# Mutating a minibinder against a bacterial oxidoreductase

The target is a bacterial oxidoreductase, possibly a single domain of it.

Target sequence: MPGSSVYAASKAALRSFARVWSVELSGRGIRVNVLHPGPVDTPALRRLSPEARDYLMSLTTIGRLGQPREVAKAVLFLASADAGFVSGTELFASGGMGQS

Starting binder sequence: PPTINIVIVDFDDDDVLDDVLDDIEEILDEKLDLEIDEEEKRGIRRLKAALRASKRSSKRRPLLFAFDRSLPNAHETDLEASAASRRSR

In silico complex, binder last:
Amino acid sequence: MPGSSVYAASKAALRSFARVWSVELSGRGIRVNVLHPGPVDTPALRRLSPEARDYLMSLTTIGRLGQPREVAKAVLFLASADAGFVSGTELFASGGMGQS
Amino acid sequence: PPTINIVIVDFDDDDVLDDVLDDIEEILDEKLDLEIDEEEKRGIRRLKAALRASKRSSKRRPLLFAFDRSLPNAHETDLEASAASRRSR
């Protein structure tokens, strides 16, 4: 389905845009970063079988699903002054899933 | 000068996005209950308004956050002490 391919290509392009935008906007005091969540424990995910949840947990080196609150804290960190020297990067909030 | 922070989050589906957005709002609500100054509270309230507008938009994925500075820079207070030390040379 063409829409799915365009959506996937759009996601890849957006990741590239973060680096380009960070360079182009840096003189204006604008930071741009990407956050990539790993498997997250949500109500929808809790409705999966125990086997499916165990598989998702096995993708992490930490050995557990992330909590939505942990992803939320990573977003707020990147938005904060504490991340003032963090720009043009990708942060994997993934429990060590092998996409780092 | 004002600092704008853009955070792009690559969510795989809407359910994860919705839950994370709800938790961001909850964290911001918890910060509003803390003993913080009114300037910081105003910054948090502006963030909540922007987040709610984003949740209503049909353009949820990928989610683009444009943050005004929302958290205090307590570290800069410590830098003033360090700068004073350097000036004493």

All structures and outcomes here are computed predictions, not experimental measurements.

## 1. Ser88→Leu

Is Ser88→Leu predicted to be a gain-of-affinity substitution? No, modelled affinity is about the same. Neither side chain holds onto the target from this loop at the binder's tail, so leucine has no evident partner. The starting design remains the parent sequence.

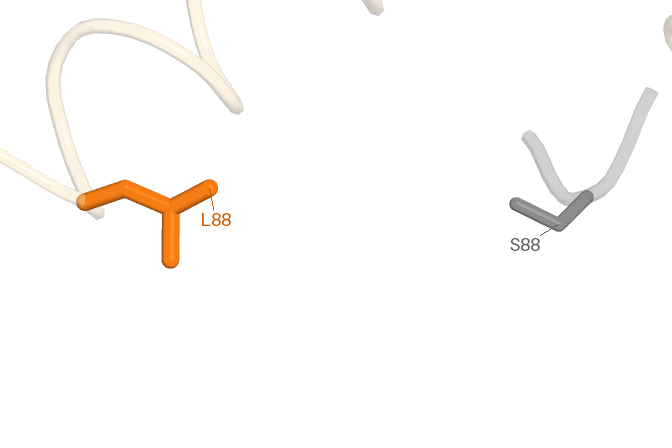
Ser88→Leu, with the old binder overlaid on the new pose, the old side chain gray and the new orange; target residues, otherwise blue, are too distant to appear. Here and below, any dashes link polar atoms that lie close in one sampled model; a bond that most other predictions lack is treated as absent in the text.

## 2. Phe67→Tyr

What does Phe67→Tyr do to predicted affinity for the target? It raises it, and this variant becomes the parent sequence. On the binder's second strand, phenylalanine rests against target Val75 and Ala79, whereas tyrosine has no lasting contact. Elsewhere, binder Glu26, Ser70 and Leu71 now reach target Arg69, Ala81 and Leu76, respectively, so the benefit may be indirect.

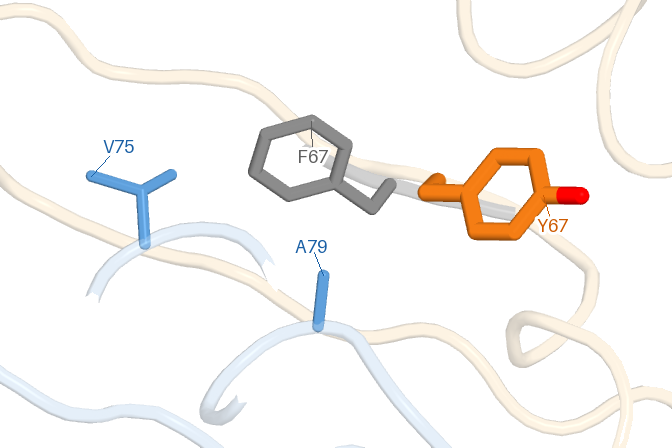
Phe67→Tyr beside target Val75 and Ala79.

## 3. Ile6→Arg/Asp23→Glu

How does Ile6→Arg/Asp23→Glu affect modelled recognition of the target? Recognition looks essentially the same, and neither mutation is kept. Arginine preserves the first strand's backbone hydrogen bonds and its packing against target Ile30 and Val32. In the first helix, Glu23 trades a hydrogen bond to target Arg69's backbone for a salt bridge. Binder Glu26 loses its own bridge to that arginine, perhaps offsetting any benefit.

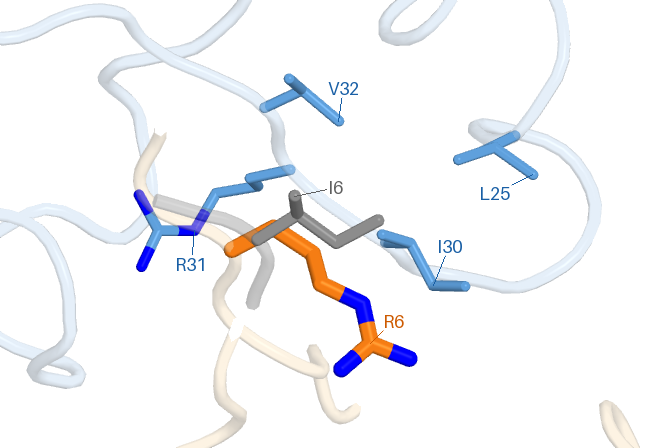
Ile6→Arg near target Leu25, Ile30, Arg31 and Val32.

## 4. Ile27→Glu/Asp68→Glu

Is Ile27→Glu/Asp68→Glu a gain-of-affinity change in the model? No, it reduces predicted affinity and is dropped. Ile27, in the first helix, lies against target Arg69, Lys73 and Leu76. Glutamate touches Arg69 and Ala72 but forms no salt bridge and loses Lys73 and Leu76. Second-strand position 68 is unengaged either way, so lost nonpolar packing at 27 is a plausible, unproven cause.

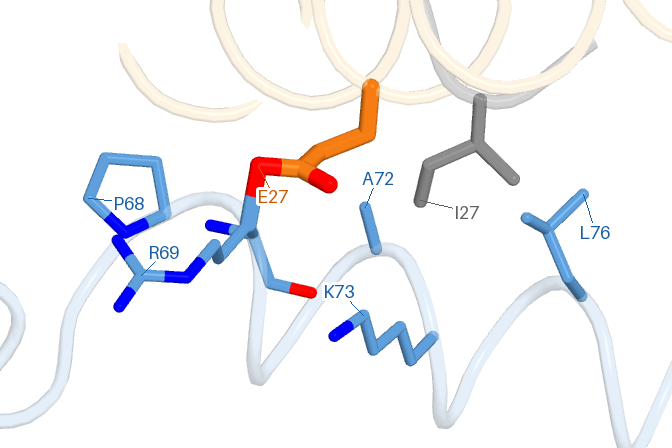
Ile27→Glu among target Arg69, Ala72, Lys73 and Leu76.

## 5. Thr3→Glu/Asp12→Glu/Glu30→Phe/Phe65→His

What does Thr3→Glu/Asp12→Glu/Glu30→Phe/Phe65→His do to computed affinity? It lowers it, so the parent sequence stays. Near the binder's N-terminus, Glu3 gains a salt bridge to target Arg31. However, loop position 12 loses its hydrogen bond to target Tyr7, helix position 30 its bridge to Arg69, and strand position 65 its packing against Val75. The binder also shifts on the target, further obscuring which mutation matters.

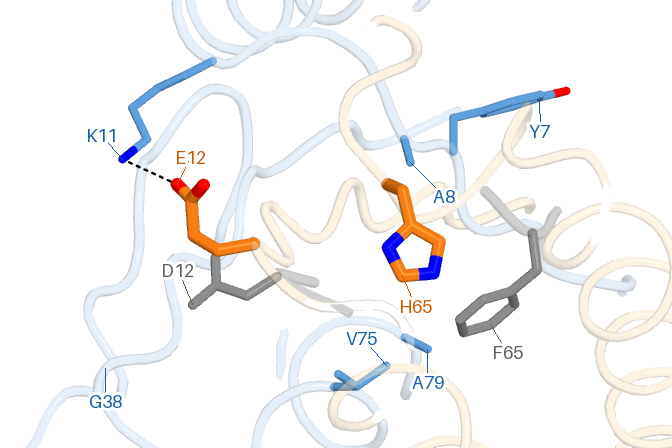
Asp12→Glu and Phe65→His with target Tyr7, Lys11, Val75 and Ala79.

## 6. Asp23→Glu/Ile24→Met

What effect does Asp23→Glu/Ile24→Met have on predicted recognition? Recognition improves, and both mutations enter the parent sequence. The longer Glu23 again forms a salt bridge with target Arg69, while flexible Met24 covers the same nonpolar patch as isoleucine: target Ala72, Val75 and Leu76. Asp23→Glu brings no net gain in variant 3, so methionine or the combination may matter, but neither mutation is tested alone.

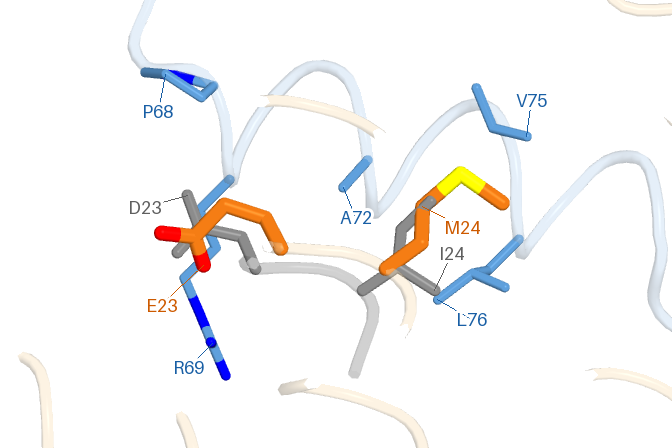
Asp23→Glu and Ile24→Met against target Pro68, Arg69, Ala72, Val75 and Leu76.

## 7. Pro2→Leu/Ile4→Glu/Glu23→Asp/Leu71→Ile

Is Pro2→Leu/Ile4→Glu/Glu23→Asp/Leu71→Ile expected to gain affinity? No, computed affinity falls, and the variant is set aside. Binder Leu2 and Glu4 engage target Gly29 to Arg31 more closely than their predecessors, and loop position 71 stays free. The shorter Asp23 gives up the salt bridge to target Arg69 for a hydrogen bond to its backbone, which may contribute to the decline.

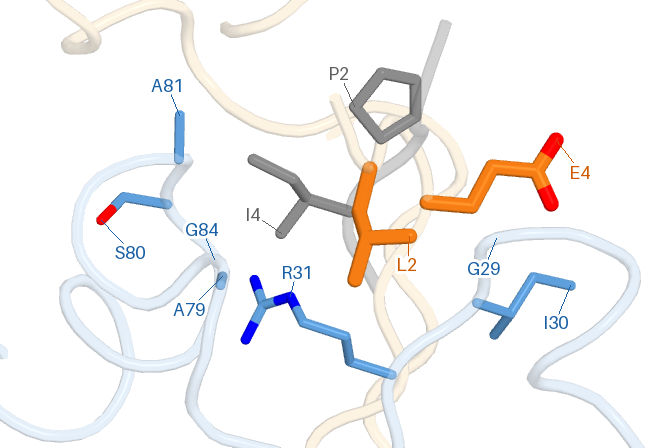
Ile4→Glu and Pro2→Leu near target Gly29, Ile30 and Arg31.

## 8. Val16→Ala/Asp19→Ala/Glu26→Ala/Ser82→Leu

What does Val16→Ala/Asp19→Ala/Glu26→Ala/Ser82→Leu do to predicted affinity? It raises it, and the whole set is carried forward. In the first helix, Ala16 keeps target Val40 but loses Thr42, Ala19 still meets Pro68, and Ala26 gives up a glancing contact with Arg69. Position 82, in the third helix, remains unengaged. Contacts do not explain the gain, though alanine's preference for helices might help.

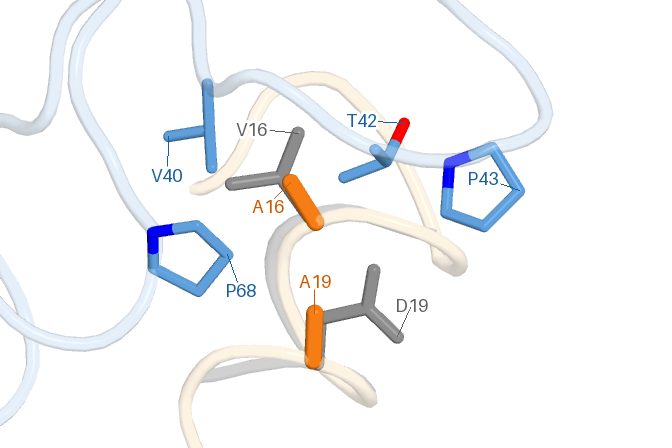
Asp19→Ala and Val16→Ala beside target Val40, Thr42 and Pro68.

## 9. Ile27→Phe/Glu30→Asp/Phe65→Tyr/Tyr67→Pro

How does Ile27→Phe/Glu30→Asp/Phe65→Tyr/Tyr67→Pro affect computed recognition? Recognition suffers greatly, and nothing is kept. Of isoleucine's target partners Arg69, Ala72, Lys73 and Leu76, bulky Phe27 retains only Leu76. Binder positions 30 and 23 both lose their salt bridges to target Arg69, and positions 65 and 67 leave target Ala79. Proline, lacking a backbone amide hydrogen, may also disturb the second strand.

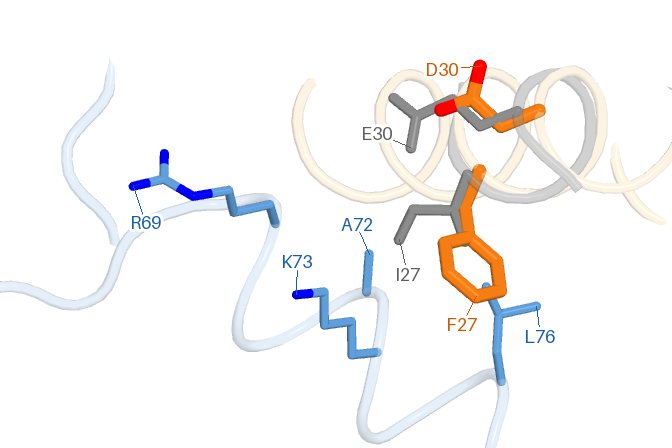
Ile27→Phe and Glu30→Asp near target Arg69, Ala72, Lys73 and Leu76.

## 10. Glu23→His/Leu47→Phe/Tyr67→Phe/Arg69→Tyr

Is Glu23→His/Leu47→Phe/Tyr67→Phe/Arg69→Tyr predicted to gain affinity? No, modelled affinity is roughly unchanged, as the parent sequence remains in place. His23 lies against target Pro68 and Arg69 without a salt bridge, and the binder's own loop position 69 loses a faint contact with target Ala81. Phe47, from the second helix, reaches target Leu76, while Phe67 settles against Ala79. This added packing may compensate for the missing bridge.

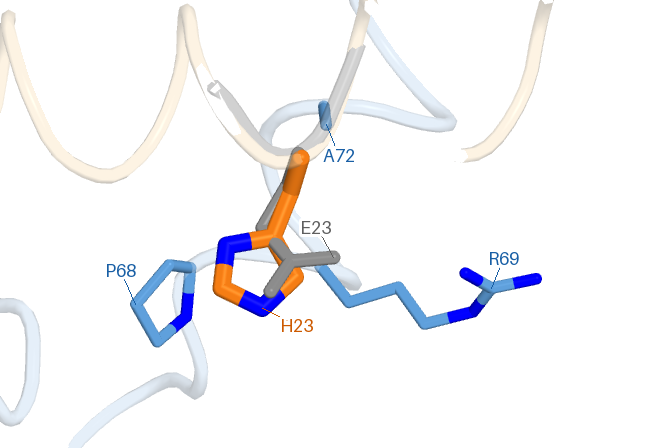
Glu23→His beside target Pro68, Arg69 and Ala72.

## 11. Pro2→Asn/Ile6→His/Val9→Leu/Met24→Trp

What does Pro2→Asn/Ile6→His/Val9→Leu/Met24→Trp do to modelled affinity? It lowers it, and the variant is dropped. Asn2 loses a marginal contact, and His6 preserves the strand pairing. On the same strand, Leu9 keeps target Val75 but loses Leu35 and Pro37. Trp24 exchanges target Ala72 for Ala79, while binder Ile27 and Leu28 part from target Leu76. The larger side chains at 9 and 24 may crowd this nonpolar surface.

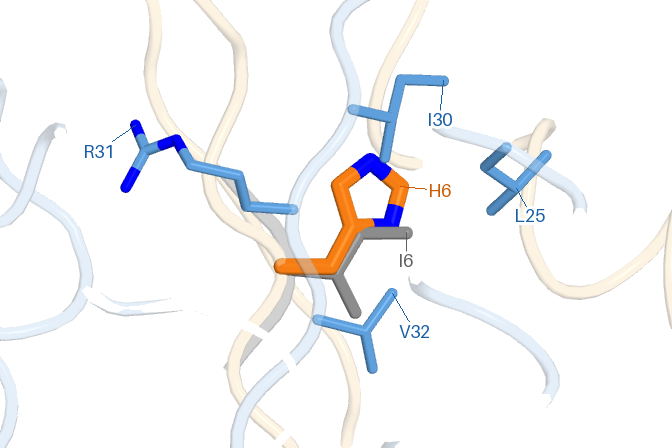
Ile6→His near target Leu25, Ile30, Arg31 and Val32.

## 12. Glu39→Ala

What effect does Glu39→Ala have on predicted recognition? Recognition looks much the same, so glutamate stays. Neither residue engages the target from this spot in the second helix. Binder Ala16 slips off target Val40 at no apparent cost.

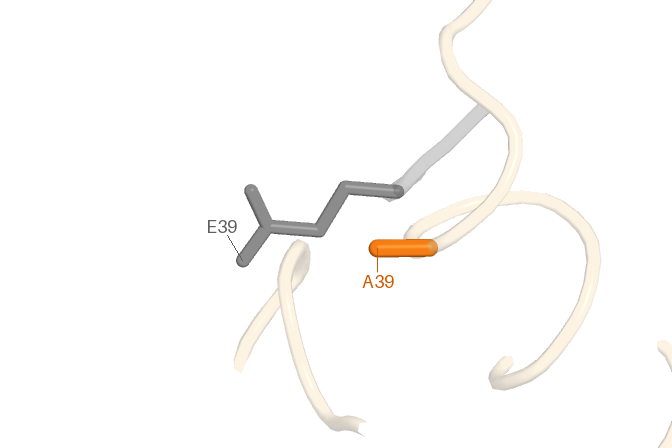
Glu39→Ala, with no target residue near enough to show.

## 13. Asn5→Leu

Is Asn5→Leu a gain-of-affinity substitution in the model? No, predicted affinity barely moves, and it is not adopted. On the first strand, asparagine hydrogen-bonds to target Arg31 and the backbone of Ala79. Leucine's side chain cannot make those bonds but still rests against both residues, suggesting that filling the space is enough.

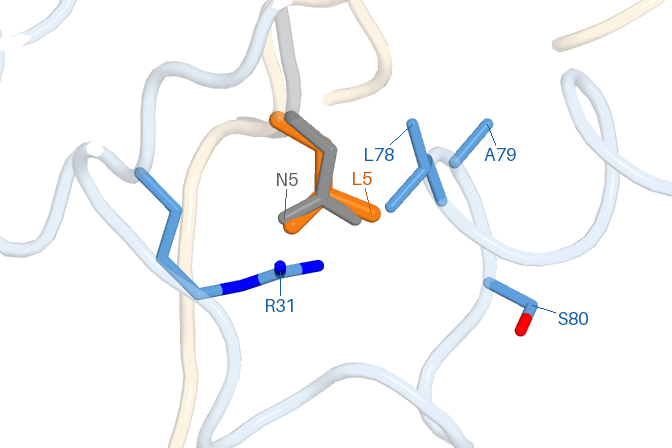
Asn5→Leu among target Arg31, Leu78, Ala79 and Ser80.

## 14. Asn5→Gln

What does Asn5→Gln do to computed affinity? It leaves it about the same, and asparagine stays. Glutamine offers the same amide on a longer arm, yet it too keeps only the packing against target Arg31 and Ala79. Together with leucine, it suggests that asparagine's hydrogen bonds are dispensable.

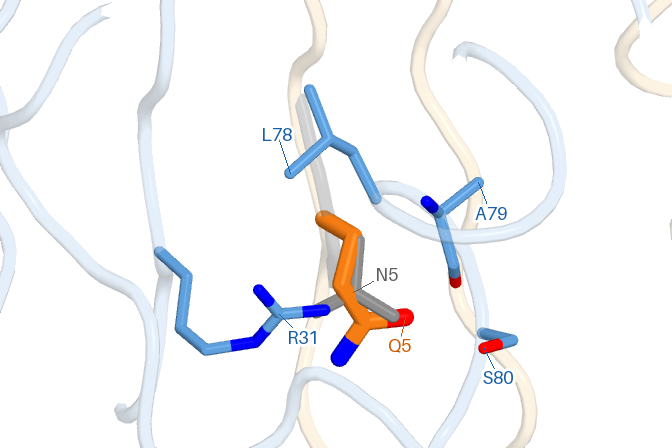
Asn5→Gln among target Arg31, Leu78, Ala79 and Ser80.

## 15. Asp12→Pro/Leu51→Val/Glu76→Pro/Leu79→Ile

How does Asp12→Pro/Leu51→Val/Glu76→Pro/Leu79→Ile affect modelled recognition? Recognition improves, giving a new parent sequence. Loop position 12 merely swaps a light touch on target Tyr7 for one on Pro37. The other mutations, in the second and third helices, have no stable target partners before or after. Contacts offer no explanation, although proline could stiffen the loop following the first strand.

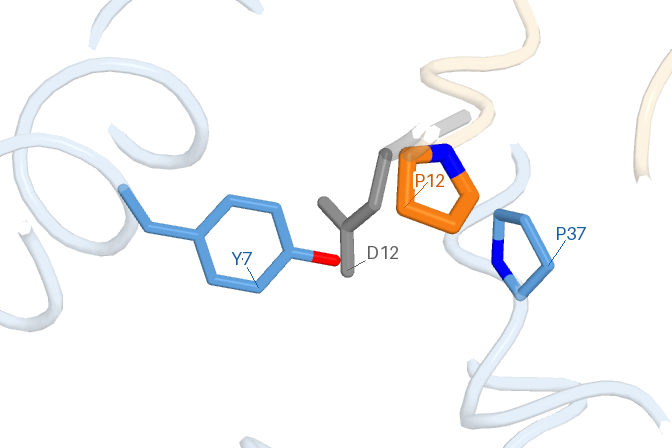
Asp12→Pro near target Tyr7 and Pro37.

## 16. Asp10→Glu/Ala16→Ser/Ile27→Arg/Arg86→Gln

Is Asp10→Glu/Ala16→Ser/Ile27→Arg/Arg86→Gln expected to gain affinity? No, predicted affinity falls sharply, and the variant is discarded. Just past the first strand, Asp10 forms a salt bridge with target Lys11 and hydrogen bonds with Leu35 and His36; the longer glutamate only grazes this site. Arg27 puts positive charge beside target Arg69, whose bridges to binder Glu23 and Glu30 disappear. In the tail, Gln86 loses target Trp21, while position 16 stays marginal. Poor fit at 10 and repulsion at 27 are both plausible causes.

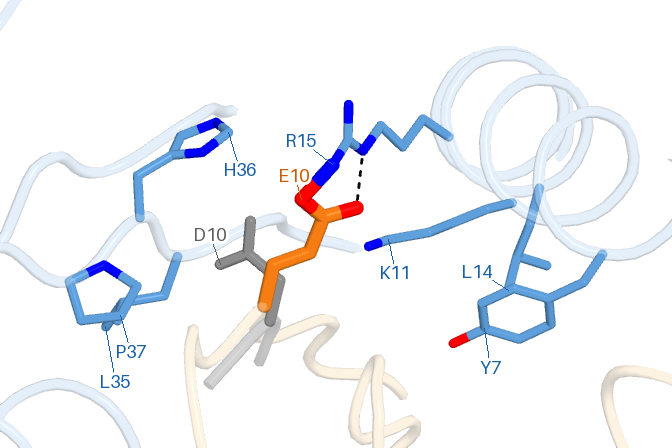
Asp10→Glu with target Lys11, Leu14, Leu35, His36 and Pro37.

## 17. Asp15→Glu/Glu23→Asp/Ser57→Leu/Pro72→Asn

What does Asp15→Glu/Glu23→Asp/Ser57→Leu/Pro72→Asn do to predicted affinity? It lowers it, so the parent sequence stands. In the first helix, Glu15 keeps target Ala44, loses Thr42 and gains a salt bridge to Arg47, while Asp23 again forfeits the bridge to Arg69. Loop positions 57 and 72 remain unengaged. The decline echoes variant 7, though both times Asp23 arrives with other mutations.

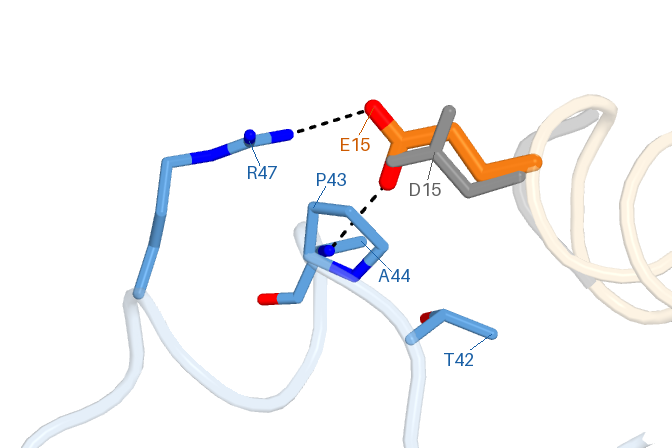
Asp15→Glu near target Thr42, Pro43, Ala44 and Arg47.

## What the target wants from a binder

The best design overall is variant 15, which also carries the mutations of variants 2, 6 and 8. It is predicted to bind far better than the starting design, with a confidently modelled interface.

Final binder sequence: PPTINIVIVDFPDDDALDAVLDEMEAILDEKLDLEIDEEEKRGIRRLKAAVRASKRSSKRRPLLFAYDRSLPNAHPTDIEALAASRRSR

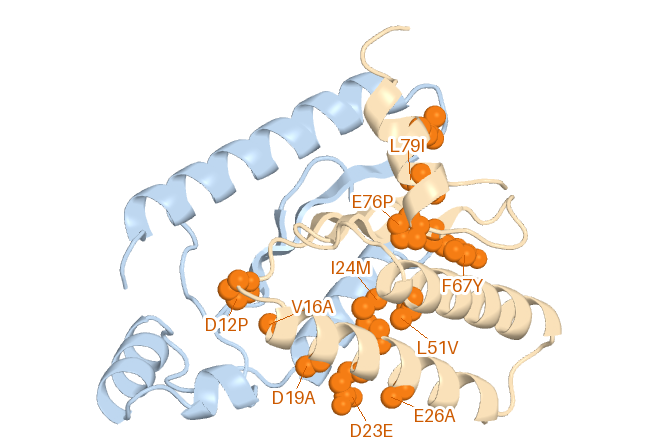
The final complex, with the target pale blue, the binder pale orange and side chains that differ from the start as orange spheres.

The predictions favor a binder strand, residues 4 to 10, that pairs backbone to backbone with target Gly29 to Leu35. Positions 5 and 6 appear tolerant of different side chains. Nonpolar Val7, Ile8 and Val9 supply packing, and the short, acidic Asp10 suits target Lys11 and His36.

They also favor a helix that lays moderately sized nonpolar residues (Val20, Met24, Ile27 and Leu28) along target Pro68 to Leu76, with Glu23 and Glu30 reaching for target Arg69. Alanine suffices at binder positions 16, 19 and 26, and Phe65 covers target Val75 and Ala79.

The predictions weigh against charge or an aromatic ring at binder position 27, larger residues at 9, 10 and 24, shorter acids at 23 and 30, and proline at 67. These warnings all come from combined mutations, so the cost of each alone is uncertain.